A tyrosine near the start of the target chain sits on a strand, in a site it shares with a phenylalanine, two helical stretches and several lysines. The target is a 4Fe-4S ferredoxin-type domain-containing protein, and the binder is a nanobody with three binding loops, CDR1 to CDR3.

Target sequence: MPKYGLLIDYDFCTGCHVCEVACKQEHNRPPGDWGIHVMEVEPKIAGGKLYYFPFPTDHCNLCGKRIAKGLQPACVQHCQANVMKFGKIEELINYIQGKTKTVLWVPH

Starting nanobody: QLQLVESGGGLVQAGGSMRLSCAASGSIIDYRVGWHRQAPGKQRELVAAIFVDDTDYDDSVKGRFTISRDNTKNTVYLQMNSLKVEDTAVYYCARHDWIPRLWTYWGQGTQVTVSS

That tyrosine is target Y4, and the helical stretches run from G64 to K69 and from E90 to Y95. Numbering is sequential along each chain and follows no antibody scheme. Every structure here is modeled, so each verdict on binding is a prediction, not a measurement. Each mutant is made from and compared with the template, the best design so far.

With R32L in CDR1, predicted affinity increases. The starting nanobody has no reliable placement on the target, whereas the mutant settles with L32 against target A68. An alanine on a helix offers a small nonpolar surface, which plausibly suits leucine better than a long, charged arginine. This mutant becomes the template.

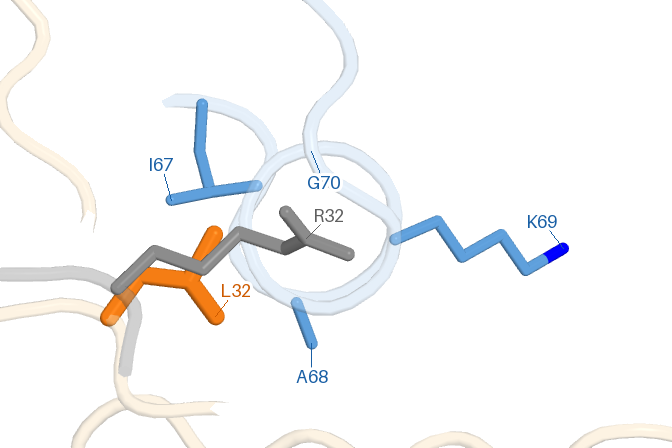
R32L is shown near target I67, A68, K69 and G70, with the old side chain gray, the new one orange and the target residues blue. The close-ups each come from a single predicted structure, whose polar contacts are dashed; the description keeps to bonds found in a majority of the models.

Combining L32T with W98N in CDR3 makes predicted binding much weaker. In the template, L32 touches target A68 while W98 lies against target Y4, I67, Q72 and F86. The mutant cannot be placed with confidence. Both substitutions trade nonpolar surface for a smaller, polar side chain, and either could be responsible.

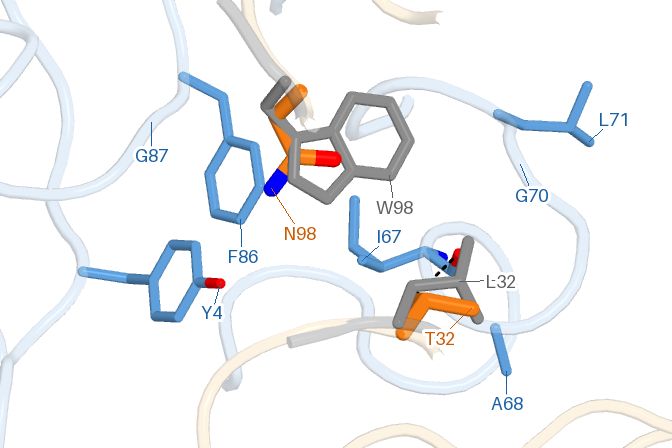
W98N and L32T are shown with target Y4, I67, A68 and F86.

The pairing of F51Y in CDR2 with W98R is computed to be highly unfavorable. Binder F51 rests on target M1, Y4 and I67, sharing the last two with binder W98, and the mutant has no dependable pose. A hydroxyl or a positive charge may be costly to bury on this largely nonpolar patch, though their effects are not separated.

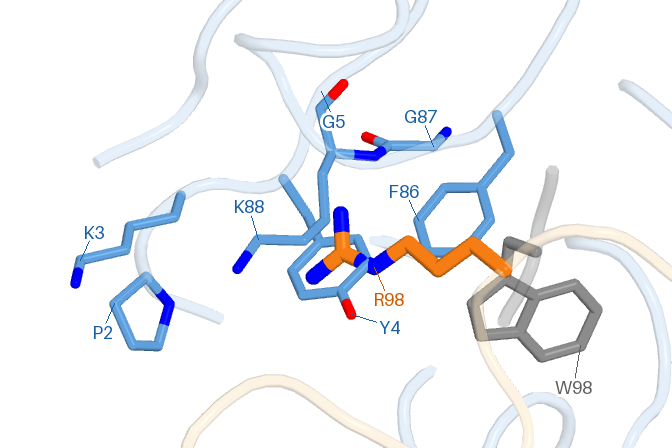
W98R, laid onto the template's pose, is shown with target K3, Y4, F86 and K88.

For D54Y in CDR2, predicted affinity decreases sharply. The aspartate only grazes target G64 and A68, yet with tyrosine there the nanobody has no convincing position. Such slight contacts do not explain so large a loss.

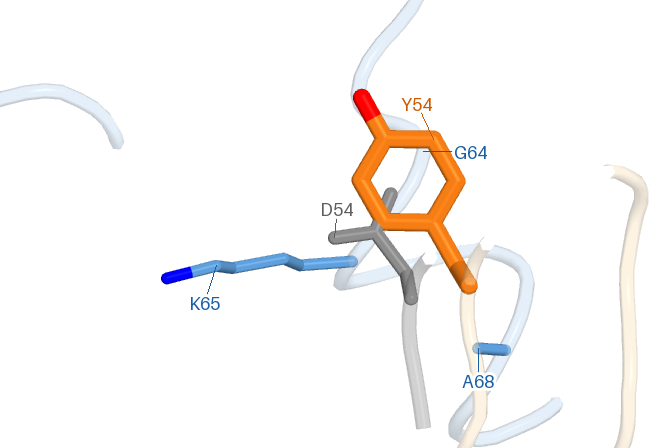
D54Y is shown beside target G64, K65 and A68.

A mutant carrying D54S and, in CDR3, R101L is predicted to bind more weakly. Binder D54 has little contact to lose, and binder R101 holds no steady contact with the target. The pose nevertheless becomes uncertain, for reasons the contacts leave open.

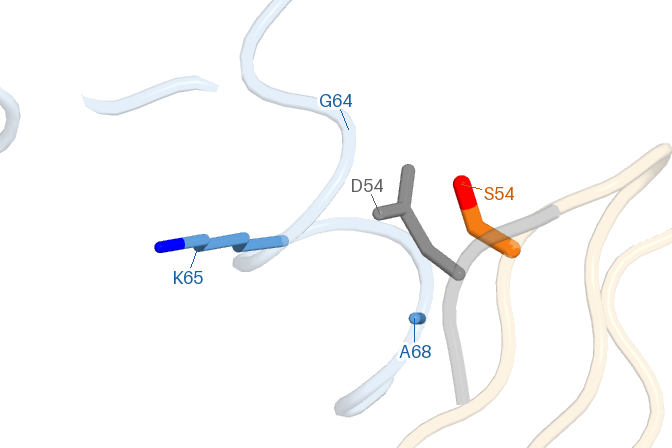
D54S is shown beside target G64, K65 and A68.

The predicted effect of Y31F in CDR1 is strongly negative. Binder Y31 leans on target K88, and the phenylalanine mutant finds no reliable pose. Only a hydroxyl is removed, which suggests that this group matters, although it has no identified hydrogen bond to the target in this template. R32L remains the only substitution kept.

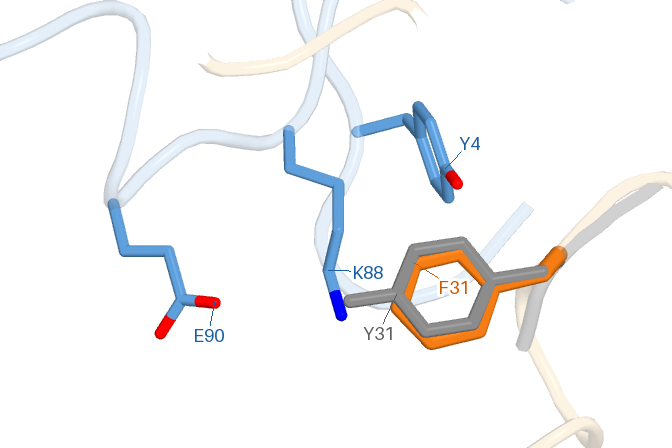
Y31F, laid onto the template's pose, is shown with target Y4, K88 and E90.

When F51V, D54Y and R101P come together, predicted binding is much stronger. V51 keeps target Y4 and I67, gives up M1 and adds A68. Y54 now covers target M1, G64 and K65, while P101 brushes target Q72. Elsewhere, binder D30 meets target K3, binder Y31 hydrogen-bonds to target E90, and binder D56 reaches target A68, although binder W98 leaves target Y4.

Recall that D54Y alone is computed to be very unfavorable. Perhaps the smaller residue at binder position 51 makes room for the tyrosine near target M1, or proline steadies CDR3. No single substitution can take the credit, and all three enter the template.

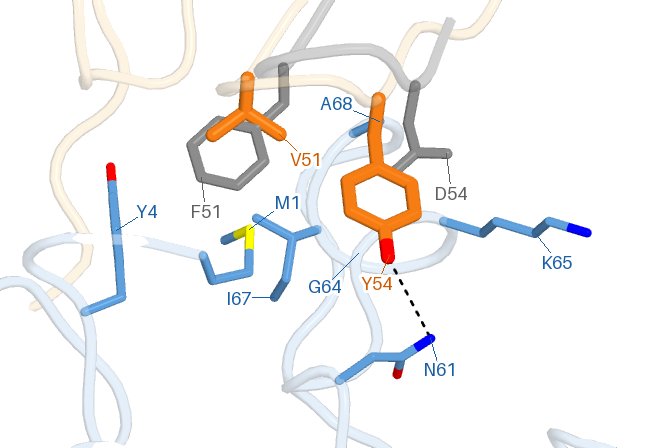
F51V and D54Y are shown with target M1, Y4, G64, K65, I67 and A68.

A49R, at the start of CDR2, is computed to be very unfavorable. The alanine makes only glancing contact with target A68, and the arginine mutant cannot be placed reliably. A light contact need not mean spare room: arginine may crowd the helix or bring its positive charge too near target K69.

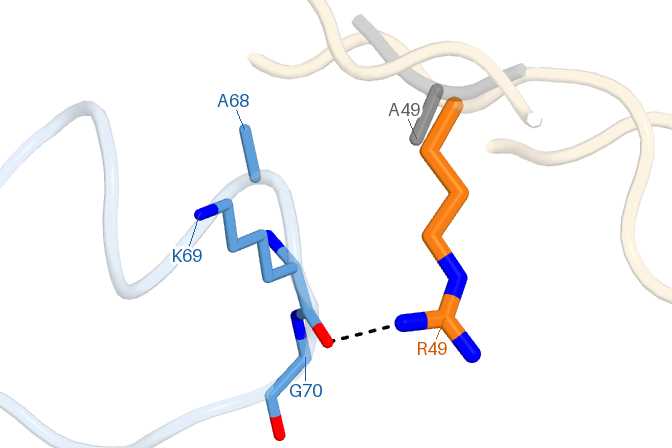
A49R is shown with target A68, K69 and G70.

With V51I and the CDR3 substitution L102S, the nanobody is predicted to bind more tightly. I51 retains target Y4, I67 and A68 and also reaches M1, while neither side chain at binder position 102 has steady target contact. Binder P101 settles onto target Q72, and binder D97 is no longer close to the like charge of target E91. In exchange, binder Y31 loses its hydrogen bond to target E90, and binder W98 loses target G87. Isoleucine's extra carbon may fill the patch better, but an indirect effect of the serine is possible. Both substitutions join the template.

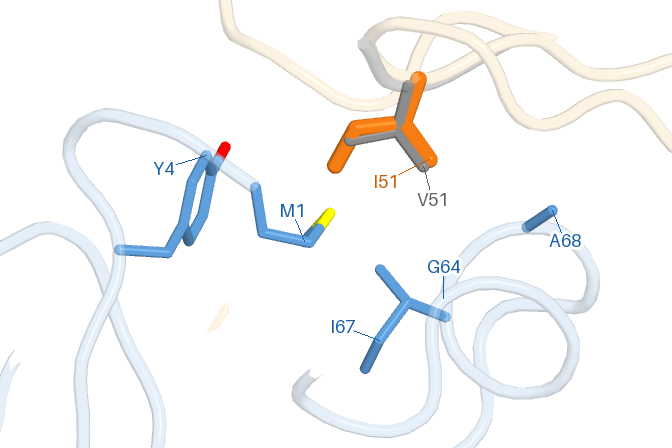
V51I is shown with target M1, Y4, G64, I67 and A68.

L32F together with I51L decreases predicted affinity greatly. In the template both positions touch target A68, and I51 also spans target M1, Y4 and I67. The mutant has no trustworthy pose. Since both new side chains are still nonpolar, size or branching is the likely problem, at one position or both.

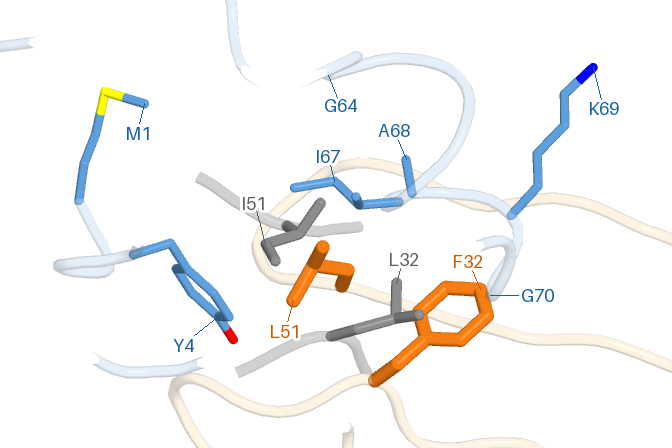
L32F and I51L are shown with target M1, Y4, I67 and A68.

For L32P, predicted binding is much weaker. Proline keeps target A68 and adds I67, but the wider interface shifts. Binder L46 and A49 meet target K69, and binder H96 hydrogen-bonds to the backbone of target G70. Meanwhile binder V52, D56 and I99 lose their respective contacts with target P2, A68 and K85. Proline's restricted backbone may reshape CDR1, and the new contacts apparently do not compensate.

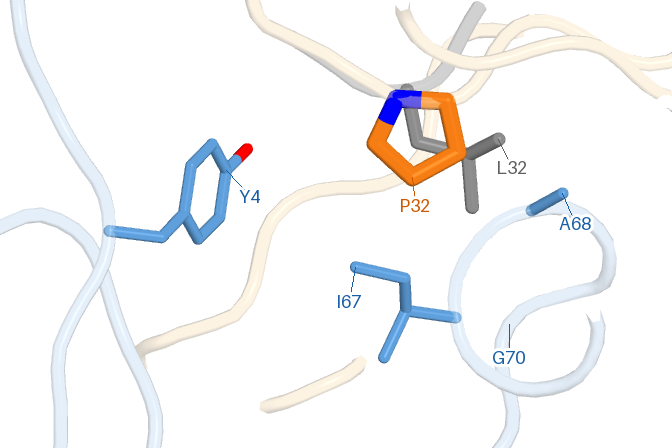
L32P is shown with target Y4, I67, A68 and G70.

W98L has a strongly negative predicted effect. The tryptophan stretches across target I67, G70, L71, Q72 and F86, whereas leucine reaches only target Y4 and F86. Binder L32 picks up target I67, but binder P101 slips off target Q72. This single substitution isolates position 98 and suggests that the broad indole ring bridges the target's helix, loop and strand in a way leucine cannot.

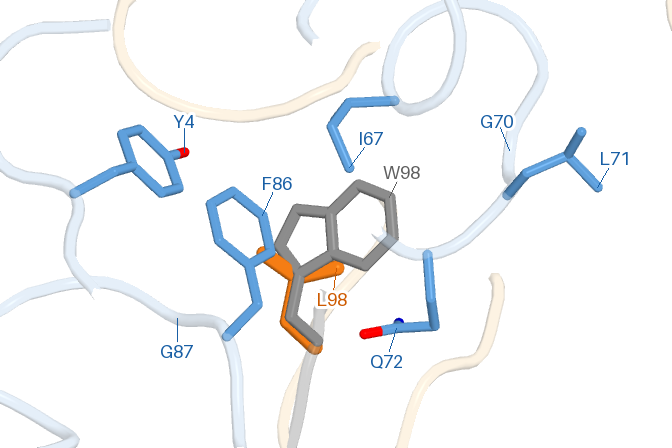
W98L is shown with target Y4, I67, G70, L71, Q72 and F86.

The mutant with I51F, W98F and P101R is predicted to bind more weakly. F51 touches the same target residues as the isoleucine, R101 still meets target Q72, and binder I99 gains target G87. F98 holds target I67 and F86 but lets go of the loop from G70 to Q72. The smaller ring is a reasonable suspect, though the other substitutions may contribute.

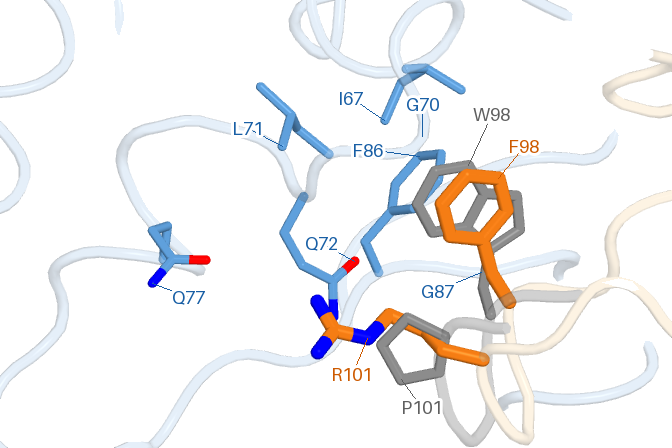
W98F and P101R are shown with target I67, G70, L71, Q72 and F86.

Y54V with I99L in CDR3 leaves predicted affinity about the same. V54 merely skims target G64 and A68, where tyrosine covers M1, G64 and K65. L99 lies against target K85, E91, L92 and Y95, just as isoleucine does. Either both substitutions are tolerated or their effects cancel, so the tyrosine is not indispensable in every setting. The template is unchanged.

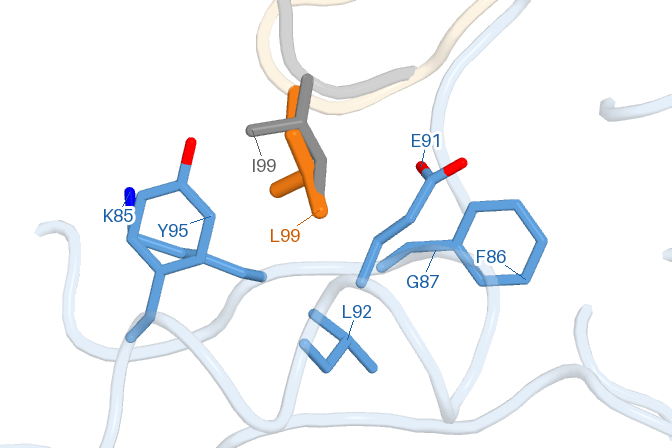
I99L is shown with target K85, E91, L92 and Y95.

With Y31Q and W98Y, predicted affinity decreases steeply. Q31 only brushes target Y4 and K88, replacing a ring that rests on that lysine. Y98 hydrogen-bonds to the backbone of target I67 and L71 and keeps most of tryptophan's partners, apart from target G70. New hydrogen bonds need not be a net gain, because polar groups must shed water to form them. The loss could arise at either position.

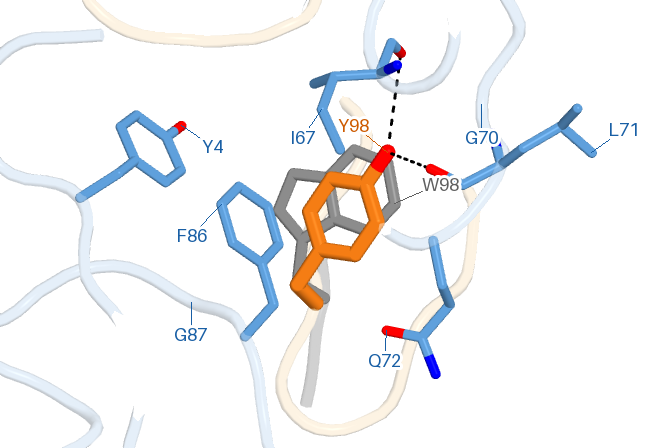
W98Y is shown with target I67, G70, L71, Q72 and F86.

The combination of D30G in CDR1, I51V and Y54V is computed to be highly unfavorable. G30 preserves the backbone hydrogen bond to target Y4 but loses the packing and salt bridge with target K3. Both valines fall short of target M1, V54 retains only target G64, and binder V52 parts from target P2. Each valine appears in another mutant that fares well enough, so the likely cause is the loss of the aspartate or the combined loosening around the target's N-terminus.

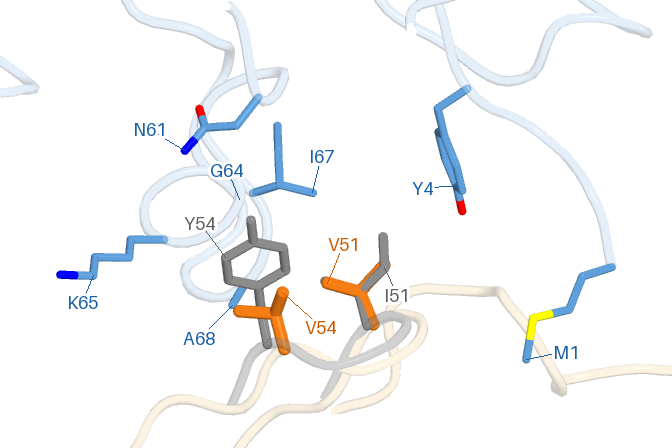
I51V and Y54V are shown with target M1, Y4, G64, K65, I67 and A68.

Given L32E and the CDR2 substitution D56N, the nanobody is predicted to bind far more weakly. In the template both positions touch target A68, and D56 also lies against target K69 and forms a salt bridge with it. No reliable pose emerges for the mutant. Placing a charge against alanine and removing one that pairs with lysine could each be costly.

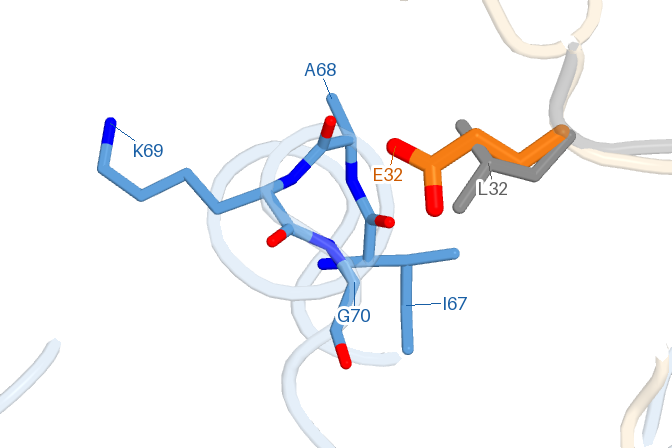
L32E, laid onto the template's pose, is shown with target I67, A68, K69 and G70.

The best design of the series is the template carrying R32L, F51I, D54Y, R101P and L102S relative to the start. Its predicted binding is much stronger than that of the starting nanobody, and its interface is modeled with confidence.

Final nanobody: QLQLVESGGGLVQAGGSMRLSCAASGSIIDYLVGWHRQAPGKQRELVAAIIVDYTDYDDSVKGRFTISRDNTKNTVYLQMNSLKVEDTAVYYCARHDWIPPSWTYWGQGTQVTVSS

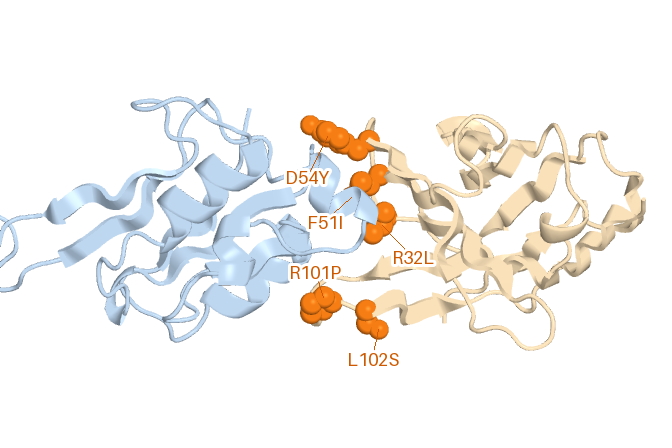
The whole final complex is shown with the target pale blue, the binder pale orange and the side chains that differ from the start as orange spheres.

For this target, the predictions favor a closely fitted nonpolar center. In the binder, that means leucine at 32 against target A68, isoleucine at 51 across target M1, Y4, I67 and A68, and tryptophan at 98 spanning target I67, F86 and the loop from G70 to Q72. An aliphatic side chain at binder position 99 meets the target's other helix around L92, where isoleucine and leucine make the same contacts.

Around that center, the favored designs keep binder D30 and D56 paired with target K3 and K69, binder Y31 on target K88, and binder V52 on target M1 and P2. The two aspartates are only ever changed alongside other residues, so their individual value is an inference. Binder Y54, P101 and S102 belong to the best combination, although the predicted effect of the tyrosine depends on the substitutions that accompany it.

The predictions disfavor charge or proline at binder position 32, arginine at 49 and removal of the hydroxyl at 31. Every mutant that replaces binder W98, even with another aromatic ring, is predicted to bind more weakly.